User: The target is a PRD domain-containing protein from Vibrionaceae: MISQVAHDGTVKAVDLLVSEWQLDTSTEQLQMAMTHLARATDRILSDQPITQGLDEDILAEIISDDDFPVIQATNRQILGGFGIEQAPDAENTFFLSNLFSLYCAK

The starting binder is a nanobody: QVQLQESGGGLVQAGGSLRLSCAASAAFSDILAFGWYRQAPGKERAAAAAAASGGATYAADSVKGRFTISRDNAKNTVYLQMNSLKPEDTAVYYCAALDRRGNGALYWGQGTQVTVSS

Predicted complex (target, then binder):
């Protein structure tokens, strides 16, 4: 069960990604990424974030992508929709990884 | 909040080397990762190399084996060692820092010109 804030922010994120990245809402990839977003933000808002983030090799690869600035800007906009101004490192690295994967599939 | 200043660019002959530096105005302890990007005339900005805070590095395929990113935490400085330079490496090179605060705000330097003559 997720909070109303996590649900509402996730709906906004889906709307943004559909409008800006032309993503198909019926894909398993988008549904799984948004399920993770809702659960991860709910953890953050209840002060129970995960502590172990994405593998550092993978993070370096994501940051070395030409489109990373767009992906990071979108991540900040999405998290702002939940009222999250500073996501814990470990959670944030997975948000970035999921958005990177969605961007690559669009 | 984080200010980055690149230096070390210039004119170099093909096959030569340069080392770029990127000095930060504040301690690197709040930085999740650093990146070097470049923009050639008439081209979109492209990634060249990145380093995560734990030491993992990555270089784009076009520069792999020739460019090496490193850092000196005591000097709050990130480096890009560029070897075996080619005319197609001619670009403005930008340092970027992924701040772990502010949902990973991405800060950019002002850029330094690298020109490789044939």
């Amino acid at each position: 069960m997720i909070s109303q804030v996590a649900h509402d922010g996730t709906v906004k994120a889906v709307d943004l990604l559909v409008s800006e990245w032309q993503l198909d809402t019926s894909t398993e990839q988008l549904q799984m990424a948004m399920t993770h977003l809702a659960r991860a933000t709910d953890r953050i808002l209840s002060d129970q974030p995960i502590t172990q983030g994405l593998d550092e090799d993978i993070l370096a690869e994501i940051i070395s992508d030409d489109d990373f600035p767009v992906i990071q800007a979108t991540n900040r906009q999405i998290l702002g929709g939940f009222g999250i101004e500073q996501a814990p490192d470990a959670e944030n690295t997975f948000f970035l990884s999921n958005l990177f994967s969605l961007y690559c599939a669009k | 909040q984080v200010q980055l200043q690149e230096s070390g660019g210039g004119l170099v002959q093909a096959g030569g080397s340069l080392r770029l530096s990127c000095a930060a105005s504040a301690a690197f302890s709040d930085i999740l990762a650093f990146g070097w990007y470049r923009q050639a005339p008439g081209k979109e900005r492209a990634a060249a190399a990145a380093a995560a805070s734990g030491g993992a590095t990555y270089a784009a395929d076009s520069v792999k084996g020739r460019f090496t990113i490193s850092r000196d935490n005591a000097k709050n400085t990130v480096y890009l060692q560029m070897n075996s330079l080619k005319p197609e490496d001619t670009a403005v090179y930008y340092c970027a820092a992924l701040d772990r605060r502010g949902n990973g705000a991405l800060y950019w330097g002002q850029g330094t010109q690298v020109t490789v003559s044939s």

Where do they meet?

Expert: On a mostly helical surface. The binder's CDR2 lies along target Glu56 to Ser64, and CDR1 meets target Leu59 and Ile63. The framework covers target Ile63 to Pro69, while CDR3 reaches from target Phe68 to Asp89. Numbering is sequential along each chain. All structures and outcomes here come from computational prediction, with nothing measured in a lab.

User: With that as the baseline, what does Leu32→Phe in CDR1 do?

Expert: The modelled interaction gets much weaker. Leucine rests against target Leu59, whereas phenylalanine meets target Asp89, and binder Ala52 loses target Glu56. Trading a hydrophobic partner for a charged one may be the cost.

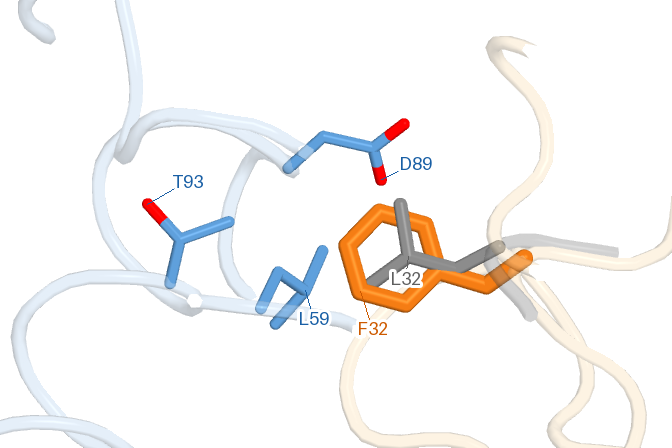
Leu32→Phe, with the old side chain gray, the new one orange, and target Leu59, Asp89 and Thr93 blue. Each close-up shows one of several predicted models, with close polar atoms joined by dashes; the text follows the consensus of the predictions, so the two can differ.

User: And Leu98→Phe in CDR3?

Expert: This candidate has a far weaker modelled interaction. Leucine fits against target Phe68 and Gln72. A ring may crowd that spot, but there is no reliable pose to confirm it.

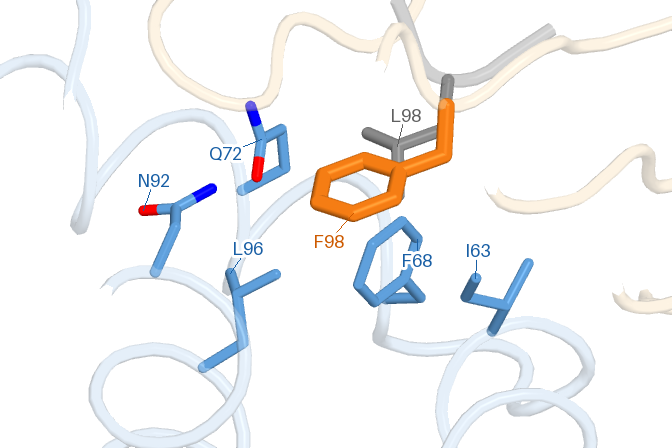
Leu98→Phe near target Ile63, Phe68 and Gln72.

User: What about Gly54→Lys in CDR2?

Expert: It weakens the modelled interaction sharply. Glycine's backbone hydrogen-bonds to target Glu56. Despite offering an opposite charge, the lysine candidate cannot be placed confidently.

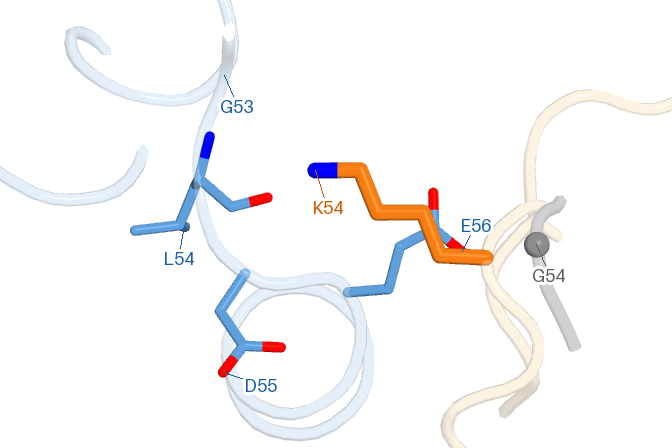
Gly54→Lys laid onto the earlier pose, near target Asp55 and Glu56.

User: How does Leu32→Ile fare?

Expert: The modelled interaction is much weaker, and the pose uncertain. Isoleucine is just as hydrophobic but branches nearer the backbone, so the contact with target Leu59 may depend on leucine's shape.

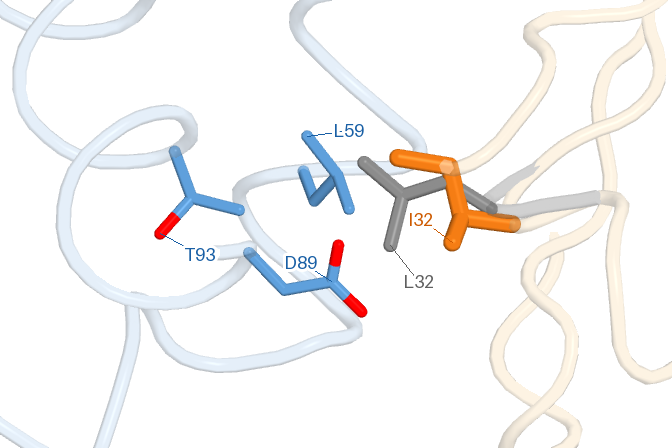
Leu32→Ile laid onto the earlier pose, near target Leu59, Asp89 and Thr93.

User: Gly102→Pro, in CDR3?

Expert: A large weakening of the modelled interaction follows. Glycine's backbone hydrogen-bonds to target Arg76. Proline gives no dependable pose, perhaps because its ring restricts the loop's turn.

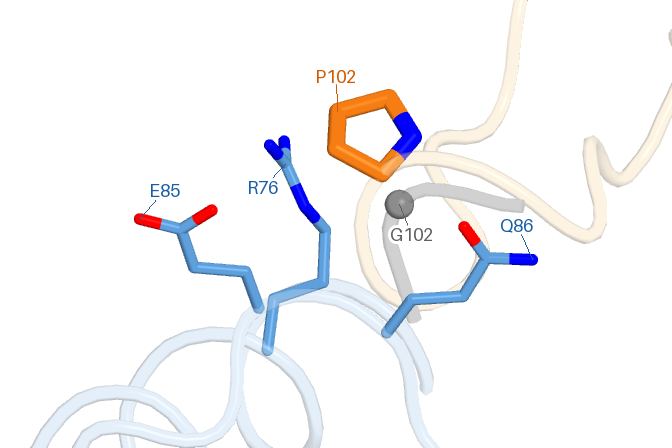
Gly102→Pro beside target Arg76, Glu85 and Gln86.

User: What happens with Gly54→Asn?

Expert: The modelled interaction becomes far weaker. The pose is too uncertain to tell whether the backbone bond to target Glu56 survives. Taken with lysine, this suggests the turn needs glycine's flexibility or small size.

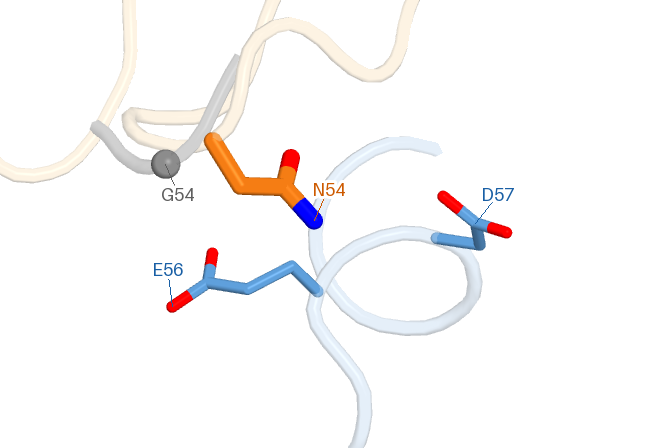
Gly54→Asn beside target Glu56 and Asp57.

User: And Ala33→Gly in CDR1?

Expert: The modelled interaction gets stronger, and this candidate becomes the baseline. Alanine presses against target Ile63, which glycine only grazes, but binder Ala52 gains contact with target Leu59 and Ala60. Removing the methyl may let CDR2 settle against the helix.

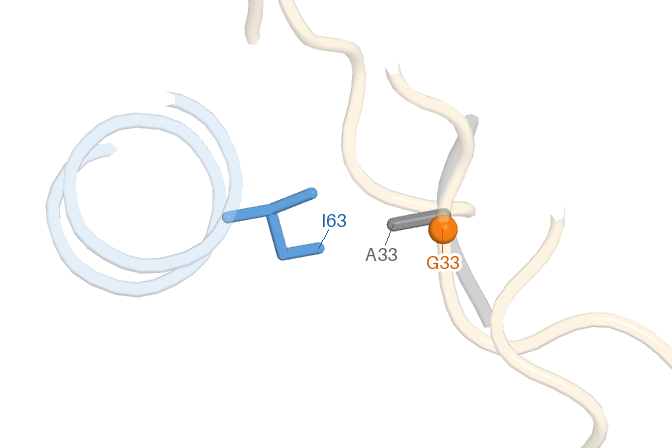
Ala33→Gly beside target Ile63.

User: What does Phe28→Pro in CDR1 do?

Expert: It leaves the modelled interaction much weaker, with no trustworthy pose. Phenylalanine has no consistent target partner, so contacts don't explain this. Proline might distort the loop.

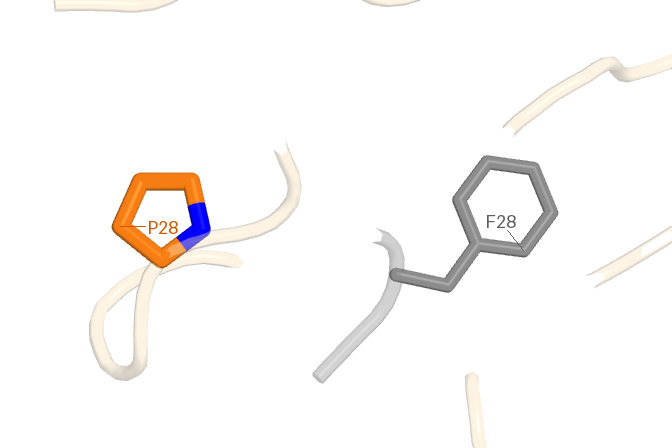
Phe28→Pro laid onto the earlier pose, with no target residue close enough to draw.

User: How about Tyr58→Lys in CDR2?

Expert: This strengthens the modelled interaction, so Lys58 joins Gly33 in the baseline. Both side chains lie against target Ala60, Glu61 and Ser64, while binder Gly102 loses its bond to target Arg76. Positive charge plausibly suits this acidic helix, although no salt bridge appears.

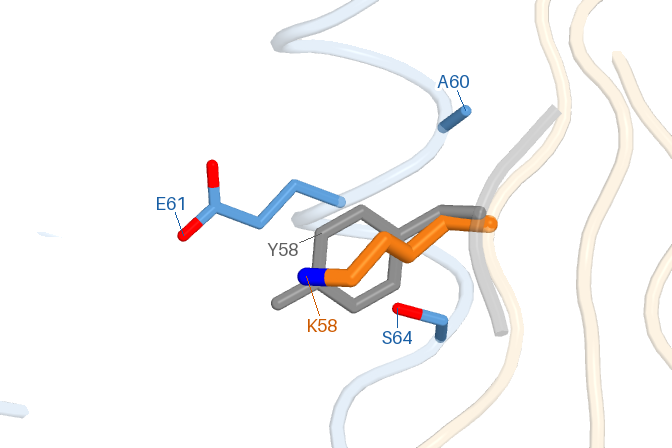
Tyr58→Lys beside target Ala60, Glu61 and Ser64.

User: Then Lys58→Glu?

Expert: The modelled interaction weakens greatly. Lysine's packing gives way to an uncertain pose, consistent with repulsion between the new glutamate and target Glu61.

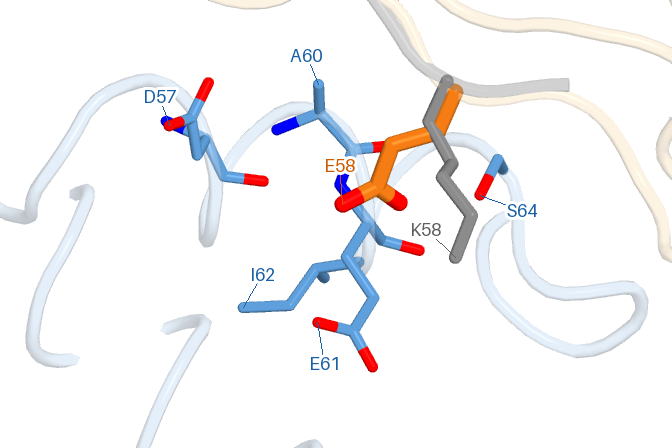
Lys58→Glu laid onto the earlier pose, near target Asp57, Ala60, Glu61 and Ser64.

User: And Lys58→His?

Expert: The modelled interaction is about the same, so lysine stays. Histidine keeps target Ala60 and Glu61 and hydrogen-bonds to Ser64. Binder Gly102 regains target Arg76, and CDR3 adds packing against target Ile63 and Ile84. These gains may offset the reduced charge.

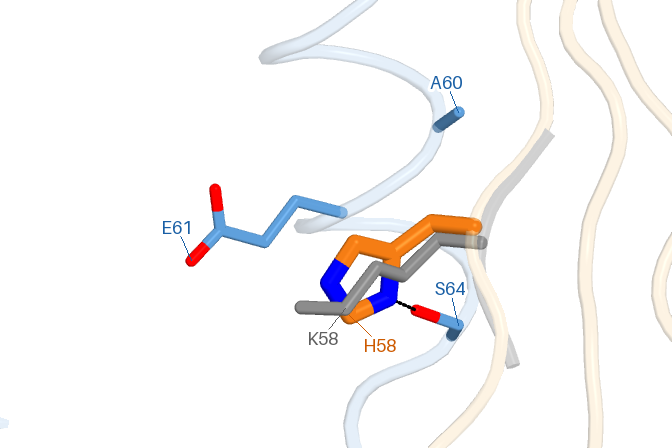
Lys58→His beside target Ala60, Glu61 and Ser64.

User: What does Leu32→Phe do on this baseline?

Expert: It makes the modelled interaction weaker. Leucine now touches target Leu59 and Thr93, and the ring adds Asp89, Asn92 and Leu96. Binder Lys58 gains a salt bridge to target Glu61, but binder Ala52 and Leu106 lose target Glu56 and Gln72, respectively. The added bulk may disturb the fit elsewhere.

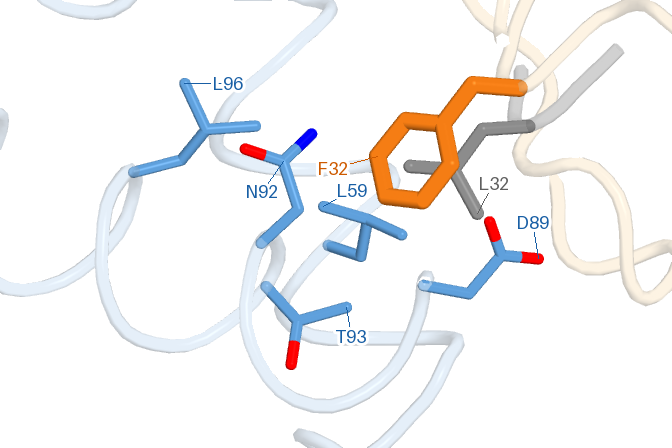
Leu32→Phe among target Leu59, Asp89, Asn92, Thr93 and Leu96.

User: Leu106→Trp, in CDR3?

Expert: The modelled interaction comes out far weaker. Tryptophan keeps target Phe68 and Pro69 but exchanges Gln72 for Ile63, and binder Tyr37 gains a bond to target Asp65's backbone. The large ring may shift how the binder sits.

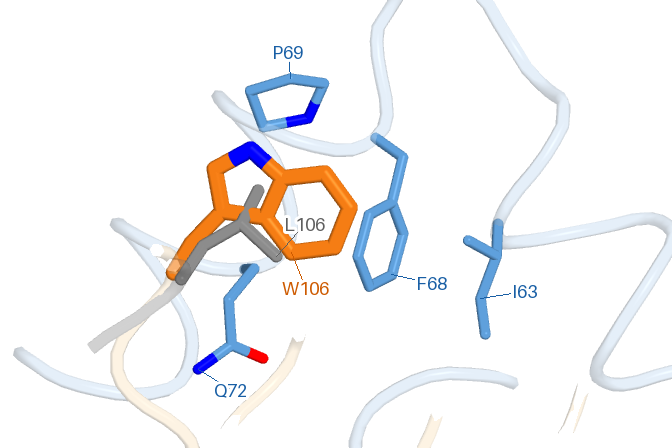
Leu106→Trp among target Ile63, Phe68, Pro69 and Gln72.

User: What about Thr57→Gly in CDR2?

Expert: That change greatly weakens the modelled interaction. Either residue only brushes target Ala60, but binder Ala56 loses target Glu56 and Asp57, and binder Lys58 loses Ala60. Backbone bonds gained from binder Gly55 to target Glu56 and binder Gly102 to target Arg76 don't compensate. Threonine may brace the strand for its neighbours.

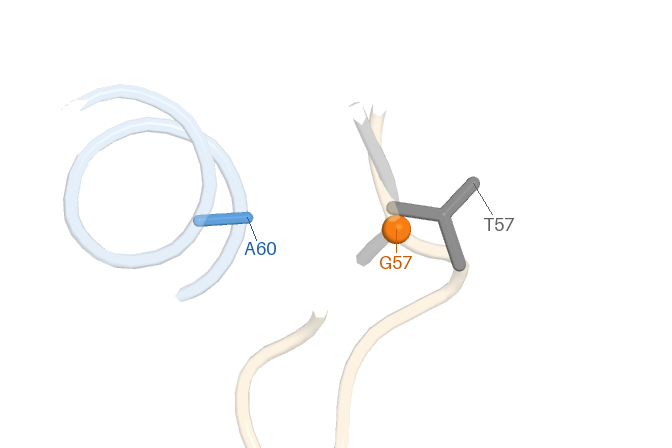
Thr57→Gly beside target Ala60.

User: And Ala50→Asp in CDR2?

Expert: The result is a much weaker modelled interaction, without a reliable pose. Alanine tucks against target Ile63 and Ser64, where burying a larger, charged group is probably costly.

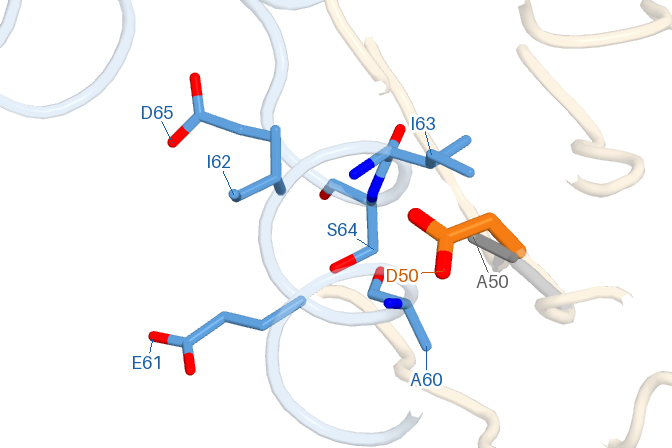
Ala50→Asp laid onto the earlier pose, near target Ala60 through Asp65.

User: How does Ala105→Glu in CDR3 fare?

Expert: The modelled interaction holds roughly steady, and alanine stays. Both residues touch target Arg76, and glutamate adds a salt bridge to it. Binder Arg45 and Asn103 also gain target Pro69 and Ile84, respectively. Stripping water from the charges may cancel the benefit.

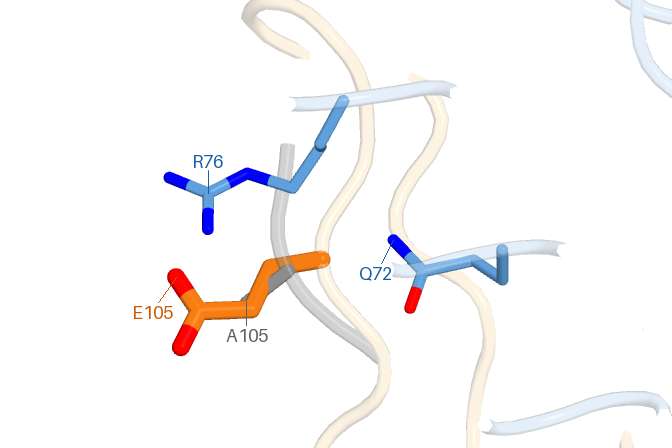
Ala105→Glu beside target Gln72 and Arg76.

User: Phe34→Tyr, in CDR1?

Expert: Here the modelled interaction gets weaker. Both rings hardly reach target Ile63, and binder Arg45 gains target Pro69, so the contacts offer no clear cause. The hydroxyl might sit poorly within the nanobody's own fold.

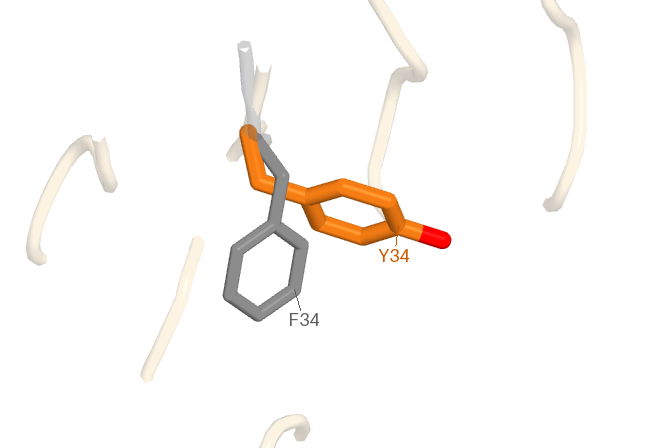
Phe34→Tyr, with no target residue close enough to draw.

User: What does Gly104→Glu in CDR3 do?

Expert: It weakens the modelled interaction. The backbone bond to target Gln72 survives, but binder Leu106 loses its contact with that residue. Adding a side chain may nudge the loop out of place.

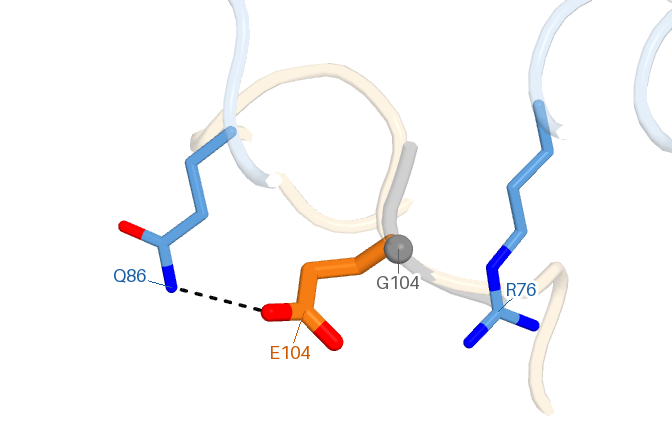
Gly104→Glu near target Arg76 and Gln86.

User: Which design comes out best?

Expert: The one carrying Ala33→Gly and Tyr58→Lys, with a confident pose and a far stronger modelled interaction than the start: QVQLQESGGGLVQAGGSLRLSCAASAAFSDILGFGWYRQAPGKERAAAAAAASGGATKAADSVKGRFTISRDNAKNTVYLQMNSLKPEDTAVYYCAALDRRGNGALYWGQGTQVTVSS

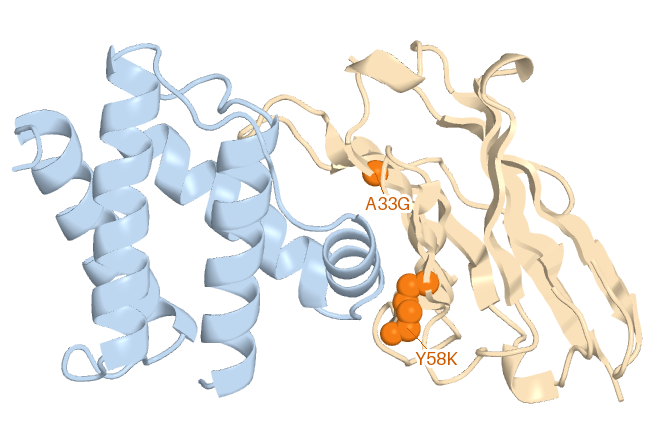
The final complex, with the target pale blue, the binder pale orange and side chains that differ from the start as orange spheres.

User: So what does this target want from a binder?

Expert: Along the target's acidic helix from Glu56 to Ser64, the predictions favor small binder residues: glycine at 33 and 54, and alanine at 50. At binder position 58, they favor lysine or histidine. They prefer leucine to the alternatives tried at 32, against target Leu59, and at 98 and 106, against target Phe68.

The interface also includes binder Tyr37, Ala47 and Trp108 around target Ile63 to Pro69, binder Arg100's salt bridge to target Asp89, and binder Asn103's bonds to the target backbone at Ile84 to Gln86, though no change tests these.

The predictions argue against acids at binder positions 50 and 58, aromatic rings in place of those leucines, and replacing binder Gly54, Gly102 or Gly104. They also favor keeping binder Phe28, Phe34 and Thr57, which scarcely meet the target but may hold the binding loops in shape.